The target is a bacterial short chain dehydrogenase, and the binder is a nanobody. The site considered here lies mostly near the target's N-terminus, where a helix, a short stretch of strand and several loops meet.

Target sequence: MSKAGEKVALITGGSSGIGLATAKKLSALGYTVVISGRDLAKLEEAKKEFPASALLPFLIPADVSEEQQVKQLVEETISKFGRIDLVFAAAGVSMRAPFEESKIDAIEQLMKVNFFGVLYLLHHVLPFLKKTKGSFVAMSSLTGKRGVPEYSIYGASKFAIQGLLDSVRMEVDRDGVHIGVISTGFIDTPLRQRILGGDGKVLDKNPVLPFRLWPLEKCMEVVMKVITKRQRDAIFPGFIRPLLGFDPINFGRMGDRYLKKRFGYQK

Starting nanobody: QLQLVESGGGLVQAGGSMRLSCAASGFSSGFPMGWHRQAPGKQRELVAKIGSRRAYYDDSVKGRFTISRDNTKNTVYLQMNSLKVEDTAVYYCAAVTLIDGEIKDYWGQGTQVTVSS

Residues are numbered sequentially along each chain, without an antibody numbering scheme. All structures and binding effects below are computed, and only experiments could confirm them. Each variant is made from the current lead, the best design so far, and compared with it. The first lead is the starting nanobody, which the prediction cannot place reliably on the target.

The first variant carries R54N in CDR2, replacing an arginine whose contacts are undefined. It scores below the starting design. Its placement is also uncertain, so there are no contacts to explain the drop.

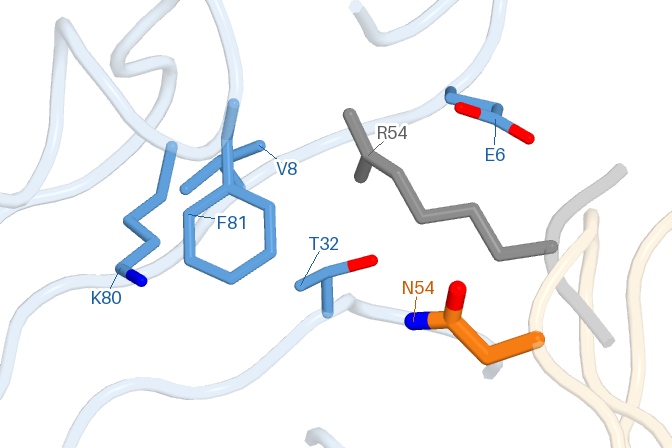
R54N is shown near target E6, T32 and F81, with the old side chain in gray, the new one in orange and target residues in blue. Throughout, dashed lines are the polar contacts of just the one model drawn; the description keeps to bonds found in a majority of the models.

Next come T97L and E102Y in CDR3, again at positions with no assignable partners. The pair is predicted to impair binding. The nanobody still has no dependable position on the target, and the starting design remains the lead.

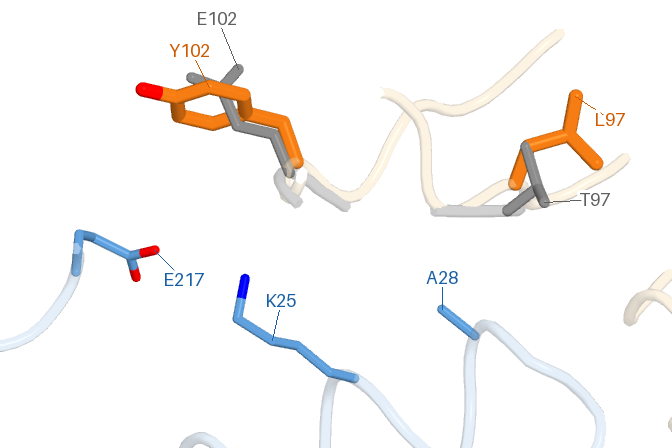
T97L and E102Y are shown with target K25, A28 and E217.

G30N in CDR1 is combined with Y56Q in CDR2, and neither original residue has contacts that can be trusted. The modelled interaction gets much stronger, and this variant becomes the current lead. A defined interface now appears: binder Q56 rests against target L55 and L56 and hydrogen-bonds to the L56 backbone, while binder N30 only grazes target L29 and G30. Glutamine's flexible amide suits an exposed backbone, making Q56 the likelier contributor, although the two mutations are not tested separately.

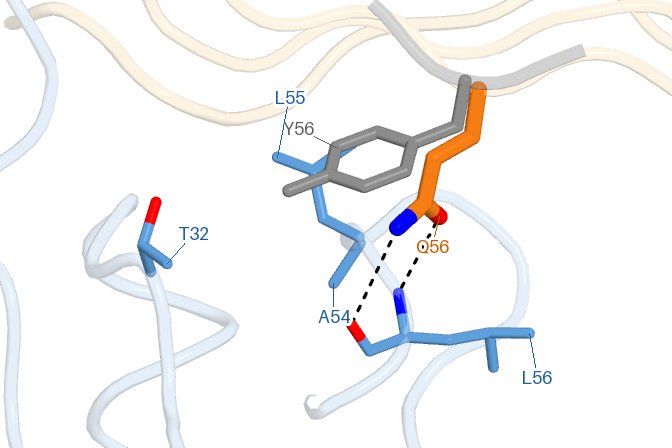
Y56Q is shown with target T32, A54, L55 and L56.

G101K adds a side chain to a CDR3 glycine whose backbone hydrogen-bonds to target K25. This is predicted to diminish binding. The lysine keeps that bond and adds packing and a salt bridge with target E221, so the contacts do not explain the loss. Perhaps the loop needs glycine's conformational freedom.

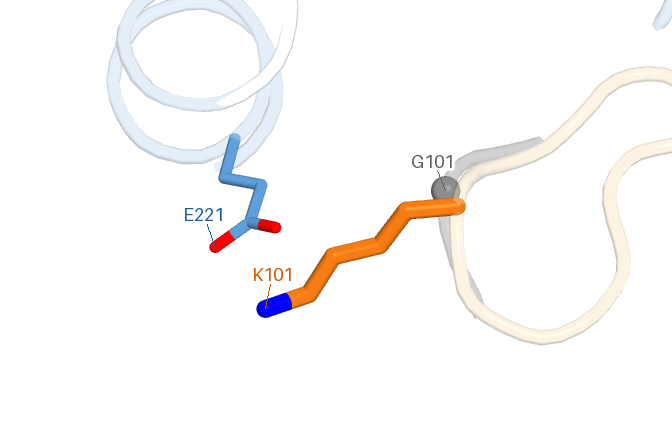
G101K is shown beside target E221.

The next variant pairs F31N in CDR1 with K49L in CDR2. Binder F31 has no consistent partner, whereas K49 hydrogen-bonds to the backbone of target A52 and A54 and lies against S53, A54 and L55. The variant scores above the current lead, and both mutations are carried forward. Binder N31 brushes target A28, and L49 packs against target S53 and L55. The lysine's hydrogen bonds are gone, as is one from binder H36 to target S53. Leucine may be cheaper to bury beside target L55 than a charged lysine, though removing the phenylalanine could also matter.

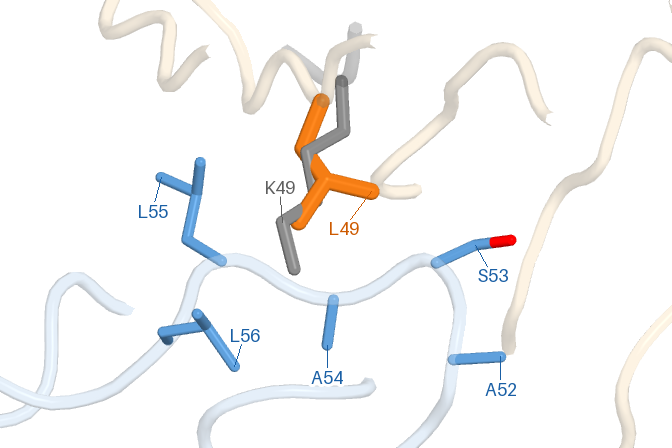
K49L is shown with the target loop from A52 to L56.

Q56W puts tryptophan in place of the glutamine that contacts target L55 and L56 and bonds to the L56 backbone. The modelled interaction gets far weaker. Tryptophan makes only glancing contact with L55, and the hydrogen bond disappears. This single mutation suggests that the position needs a slim polar side chain, which also fits the earlier gain when tyrosine was replaced.

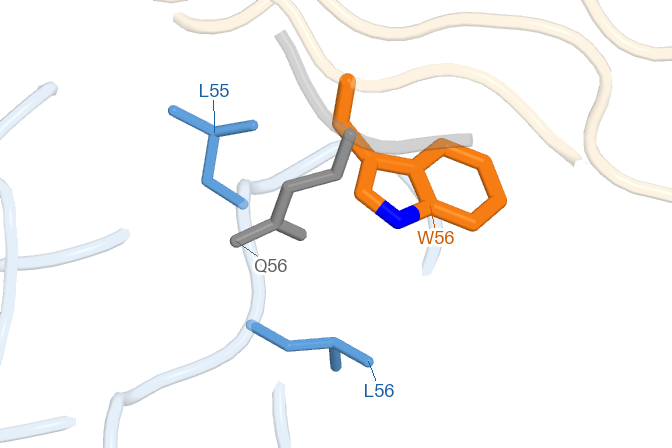
Q56W is shown with target L55 and L56.

S52R changes a CDR2 serine that sits against target G5 and hydrogen-bonds to its backbone. The mutation is predicted to boost binding and joins the current lead. Binder R52 hydrogen-bonds to target S2, packs against E6 and also bonds to E6 through its own backbone. Its reach and positive charge plausibly suit the surroundings of that glutamate. A close approach between the like charges of binder E102 and target E217 also vanishes, but it did so with Q56W too, so that relief does not guarantee a gain.

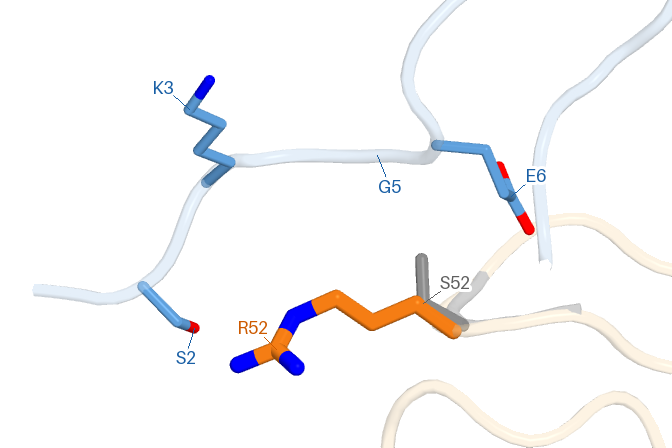
S52R is shown with target S2, K3, G5 and E6.

G51N and I103W are tried together. In CDR2, G51 lightly touches target E6 and L55, and in CDR3, I103 packs against target K24, K25, A28 and P51. Predicted binding is essentially unchanged, so the current lead stays. Binder N51 hydrogen-bonds to target T32 and the backbone of G5 and G30 and contacts L55, while W103 keeps the isoleucine's partners. However, binder R52, R53 and R54 all lose their backbone bonds to target E6 as they gain some packing. The gains and losses may simply cancel.

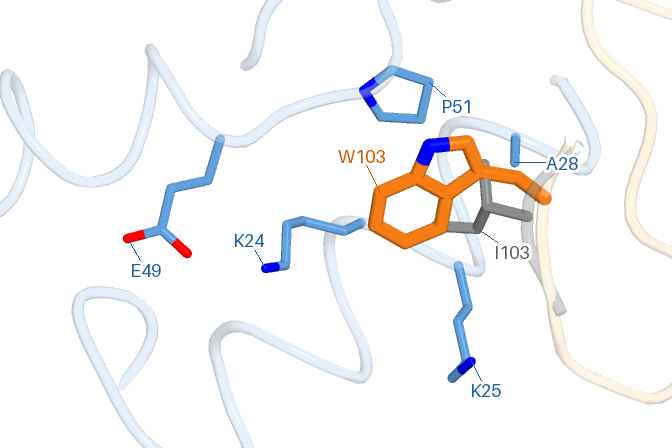
I103W is shown with target K24, K25, A28, E49 and P51.

Another variant joins R53I with V96Y. Binder R53 rests on target A4, bonds to its backbone, and uses its own backbone to bond to E6. In CDR3, V96 sits among target A28, P51, S53 and A54. The variant scores far below the current lead and can no longer be placed reliably. Tyrosine may be too large for the valine's space, or isoleucine may disturb the polar contacts of CDR2.

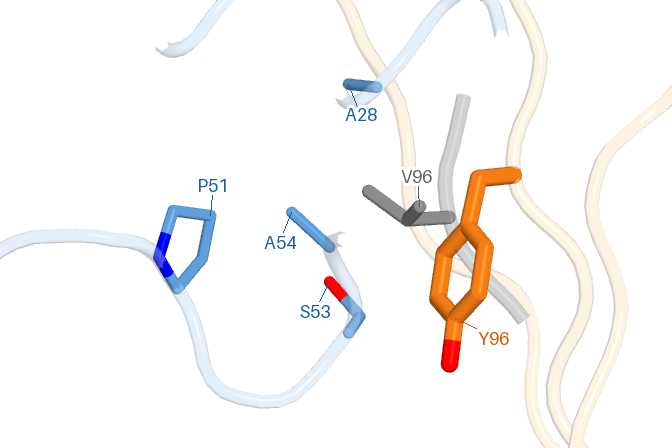
V96Y is shown with target A28, P51, S53 and A54.

R52N and V96W replace the arginine that engages target S2 and E6 and the same valine beside target A28 and P51. Together they are predicted to impair binding severely, and the binding geometry again becomes uncertain. A second aromatic residue at binder position 96 strengthens the suspicion of crowding, but both variants also remove an interface arginine, so the cause stays open.

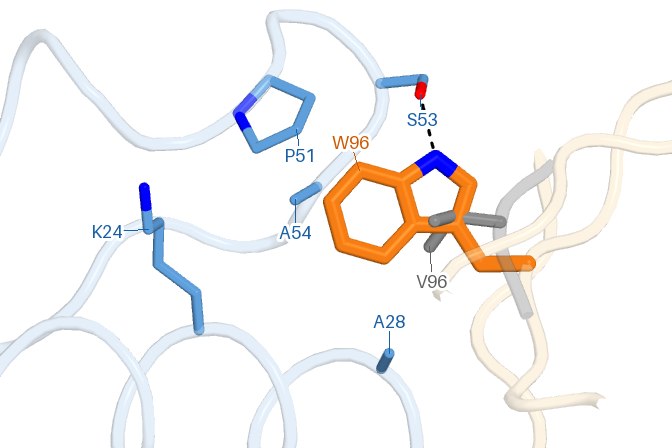
V96W is shown with target K24, A28, P51, S53 and A54.

G51K, on its own, alters the glycine that skims target E6 and L55. The modelled interaction becomes much weaker, with no dependable arrangement of the complex. Since asparagine was tolerated here alongside I103W, glycine does not appear essential. Lysine's length or charge is more likely the difficulty in this close-fitting spot.

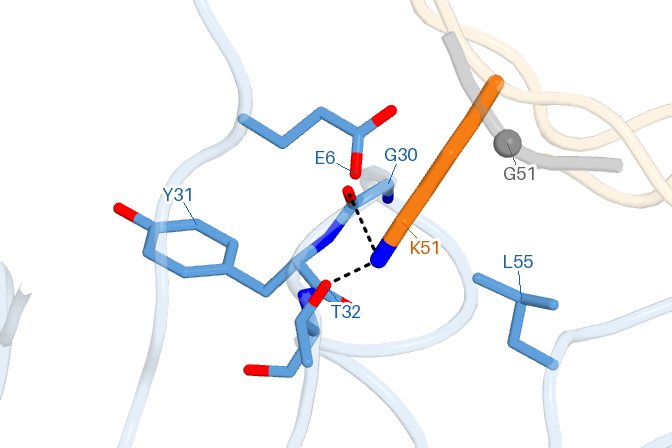
G51K is shown with target E6, G30, Y31, T32 and L55.

R54K comes with T97F. Binder R54 lies against target L55 and F81 while its backbone bonds to E6, and binder T97 just reaches target A28. This variant scores below the current lead. K54 retains the backbone bond but loses the packing, F97 finds no lasting partner, and binder L98 loses contact with target A28. Lysine preserves the charge, so arginine's broad, flat end may be what matters, although T97F could share the responsibility.

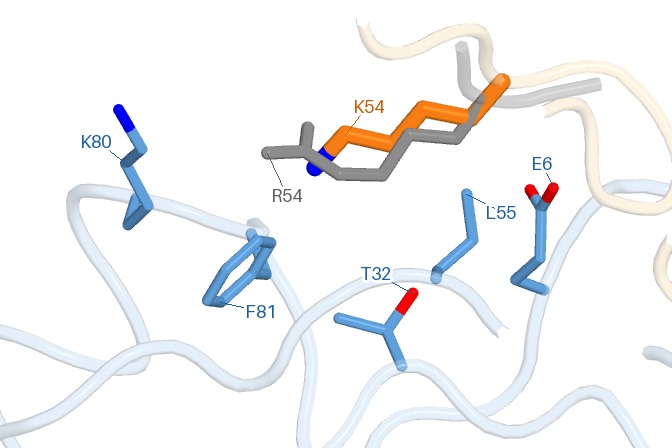
R54K is shown with target E6, T32, L55, K80 and F81.

I50Q and R52E both fall in CDR2, where I50 has marginal contact with target L55 and R52 bonds to target S2 and E6. The combination is predicted to diminish binding sharply. Q50 has no stable contact, and E52 merely rests against target G5, while binder L49 gains contact with target A54. Losing the arginine's hydrogen bonds and placing a negative charge near target E6 is a plausible explanation, with the share due to I50Q unknown.

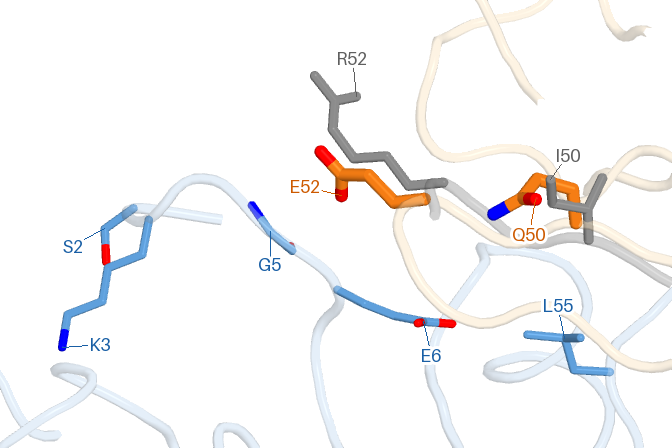
R52E and I50Q are shown with target S2, K3, G5, E6 and L55.

R54M replaces the arginine lying on target L55 and F81, and L98E replaces a CDR3 leucine that covers target K25, A28 and L29. The modelled interaction gets weaker. M54 keeps the backbone bond to target E6 and packs against T32 and F81, while E98 trades the leucine's packing for a salt bridge with target K25. Binder D105 also gains contacts with target P51, A52 and S53. These additions apparently fail to repay the packing lost on the helix and at L55.

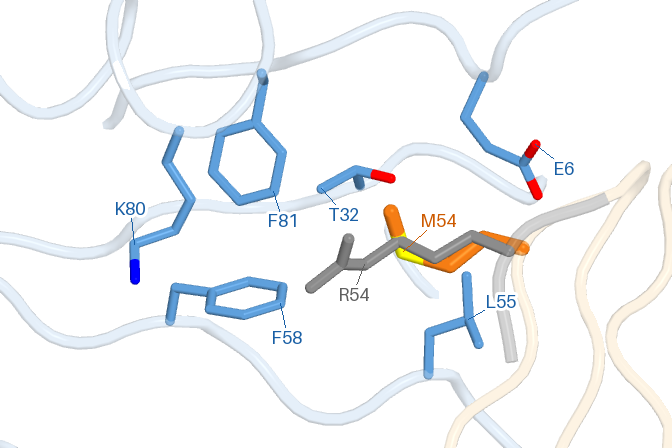
R54M is shown with target E6, T32, L55, F58 and F81.

A94Q and L98I change two CDR3 residues, an alanine that scarcely meets target S53 and the leucine on target K25, A28 and L29. The result scores far below the current lead. Q94 now presses against S53, and I98 keeps the leucine's partners. Elsewhere, binder H36 loses its hydrogen bond and packing with target A52, binder P32 shifts from target A54 to L55, and binder L49 and R54 gain some packing. The larger glutamine may nudge the nanobody out of register, though the isoleucine's shape could contribute.

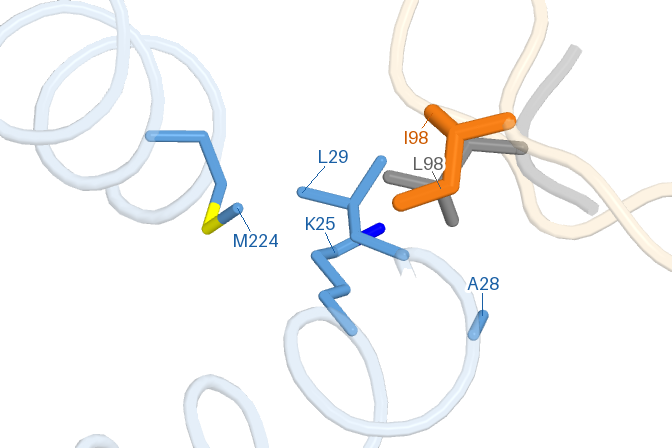
L98I is shown with target K25, A28, L29 and M224.

V96I and I103L alter the valine among target A28, P51, S53 and A54 and the isoleucine on target K24, K25, A28 and P51. The pair is predicted to impair binding greatly. I96 keeps the same partners, but binder L103 and L98 both lose target A28. Binder P32 again moves from target A54 to L55, and binder D105 gains a hydrogen bond to target S53. These modest shifts only partly explain so large a drop, but they suggest that the fit around A28 depends on exact shape.

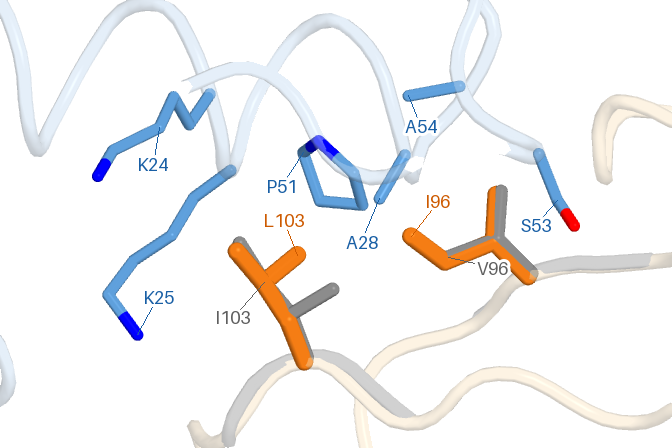
V96I and I103L are shown with target K24, K25, A28, P51, S53 and A54.

The best design overall carries G30N, F31N, K49L, S52R and Y56Q. It scores far above the starting nanobody, and its interface is predicted with confidence.

Final nanobody: QLQLVESGGGLVQAGGSMRLSCAASGFSSNNPMGWHRQAPGKQRELVALIGRRRAQYDDSVKGRFTISRDNTKNTVYLQMNSLKVEDTAVYYCAAVTLIDGEIKDYWGQGTQVTVSS

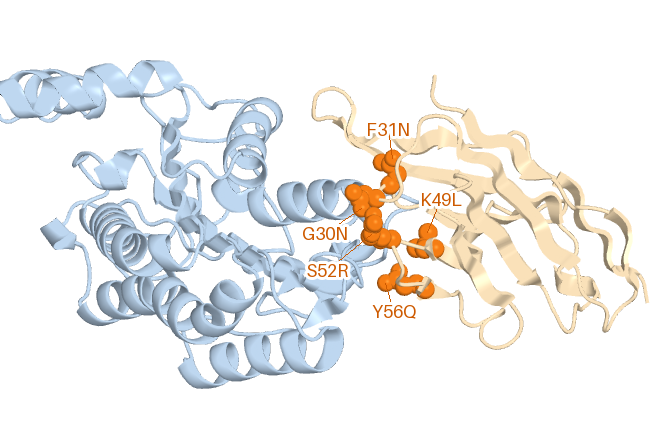
The whole final complex is shown with the target in pale blue, the binder in pale orange and the side chains that differ from the start as orange spheres.

The predictions favor a binder whose CDR2 hydrogen-bonds along the target's N-terminal loop. Arginines at binder positions 52, 53 and 54 all offer their backbones to target E6, while their side chains reach target S2, A4 and the L55 and F81 surface, respectively. Beside target L55, the favored residues are a slim amide at binder position 56, able to bond to the target L56 backbone, and probably a leucine at position 49.

On the target helix around A28 and the neighboring loop, the predictions favor closely fitted aliphatic side chains: binder V96, L98 and I103, supported by P32. Glycine is preferred to lysine at binder position 101, and framework residues H36 and W107 rest on target A52.

The clearest things to avoid in the binder are a bulky aromatic at 56 and lysine at 51. Paired mutations also argue against acidic residues at 52 or 98 and larger side chains at 94 or 96. In these models, an added salt bridge is no assurance of improvement, and preserving the backbone hydrogen bonds and snug packing is the better guide.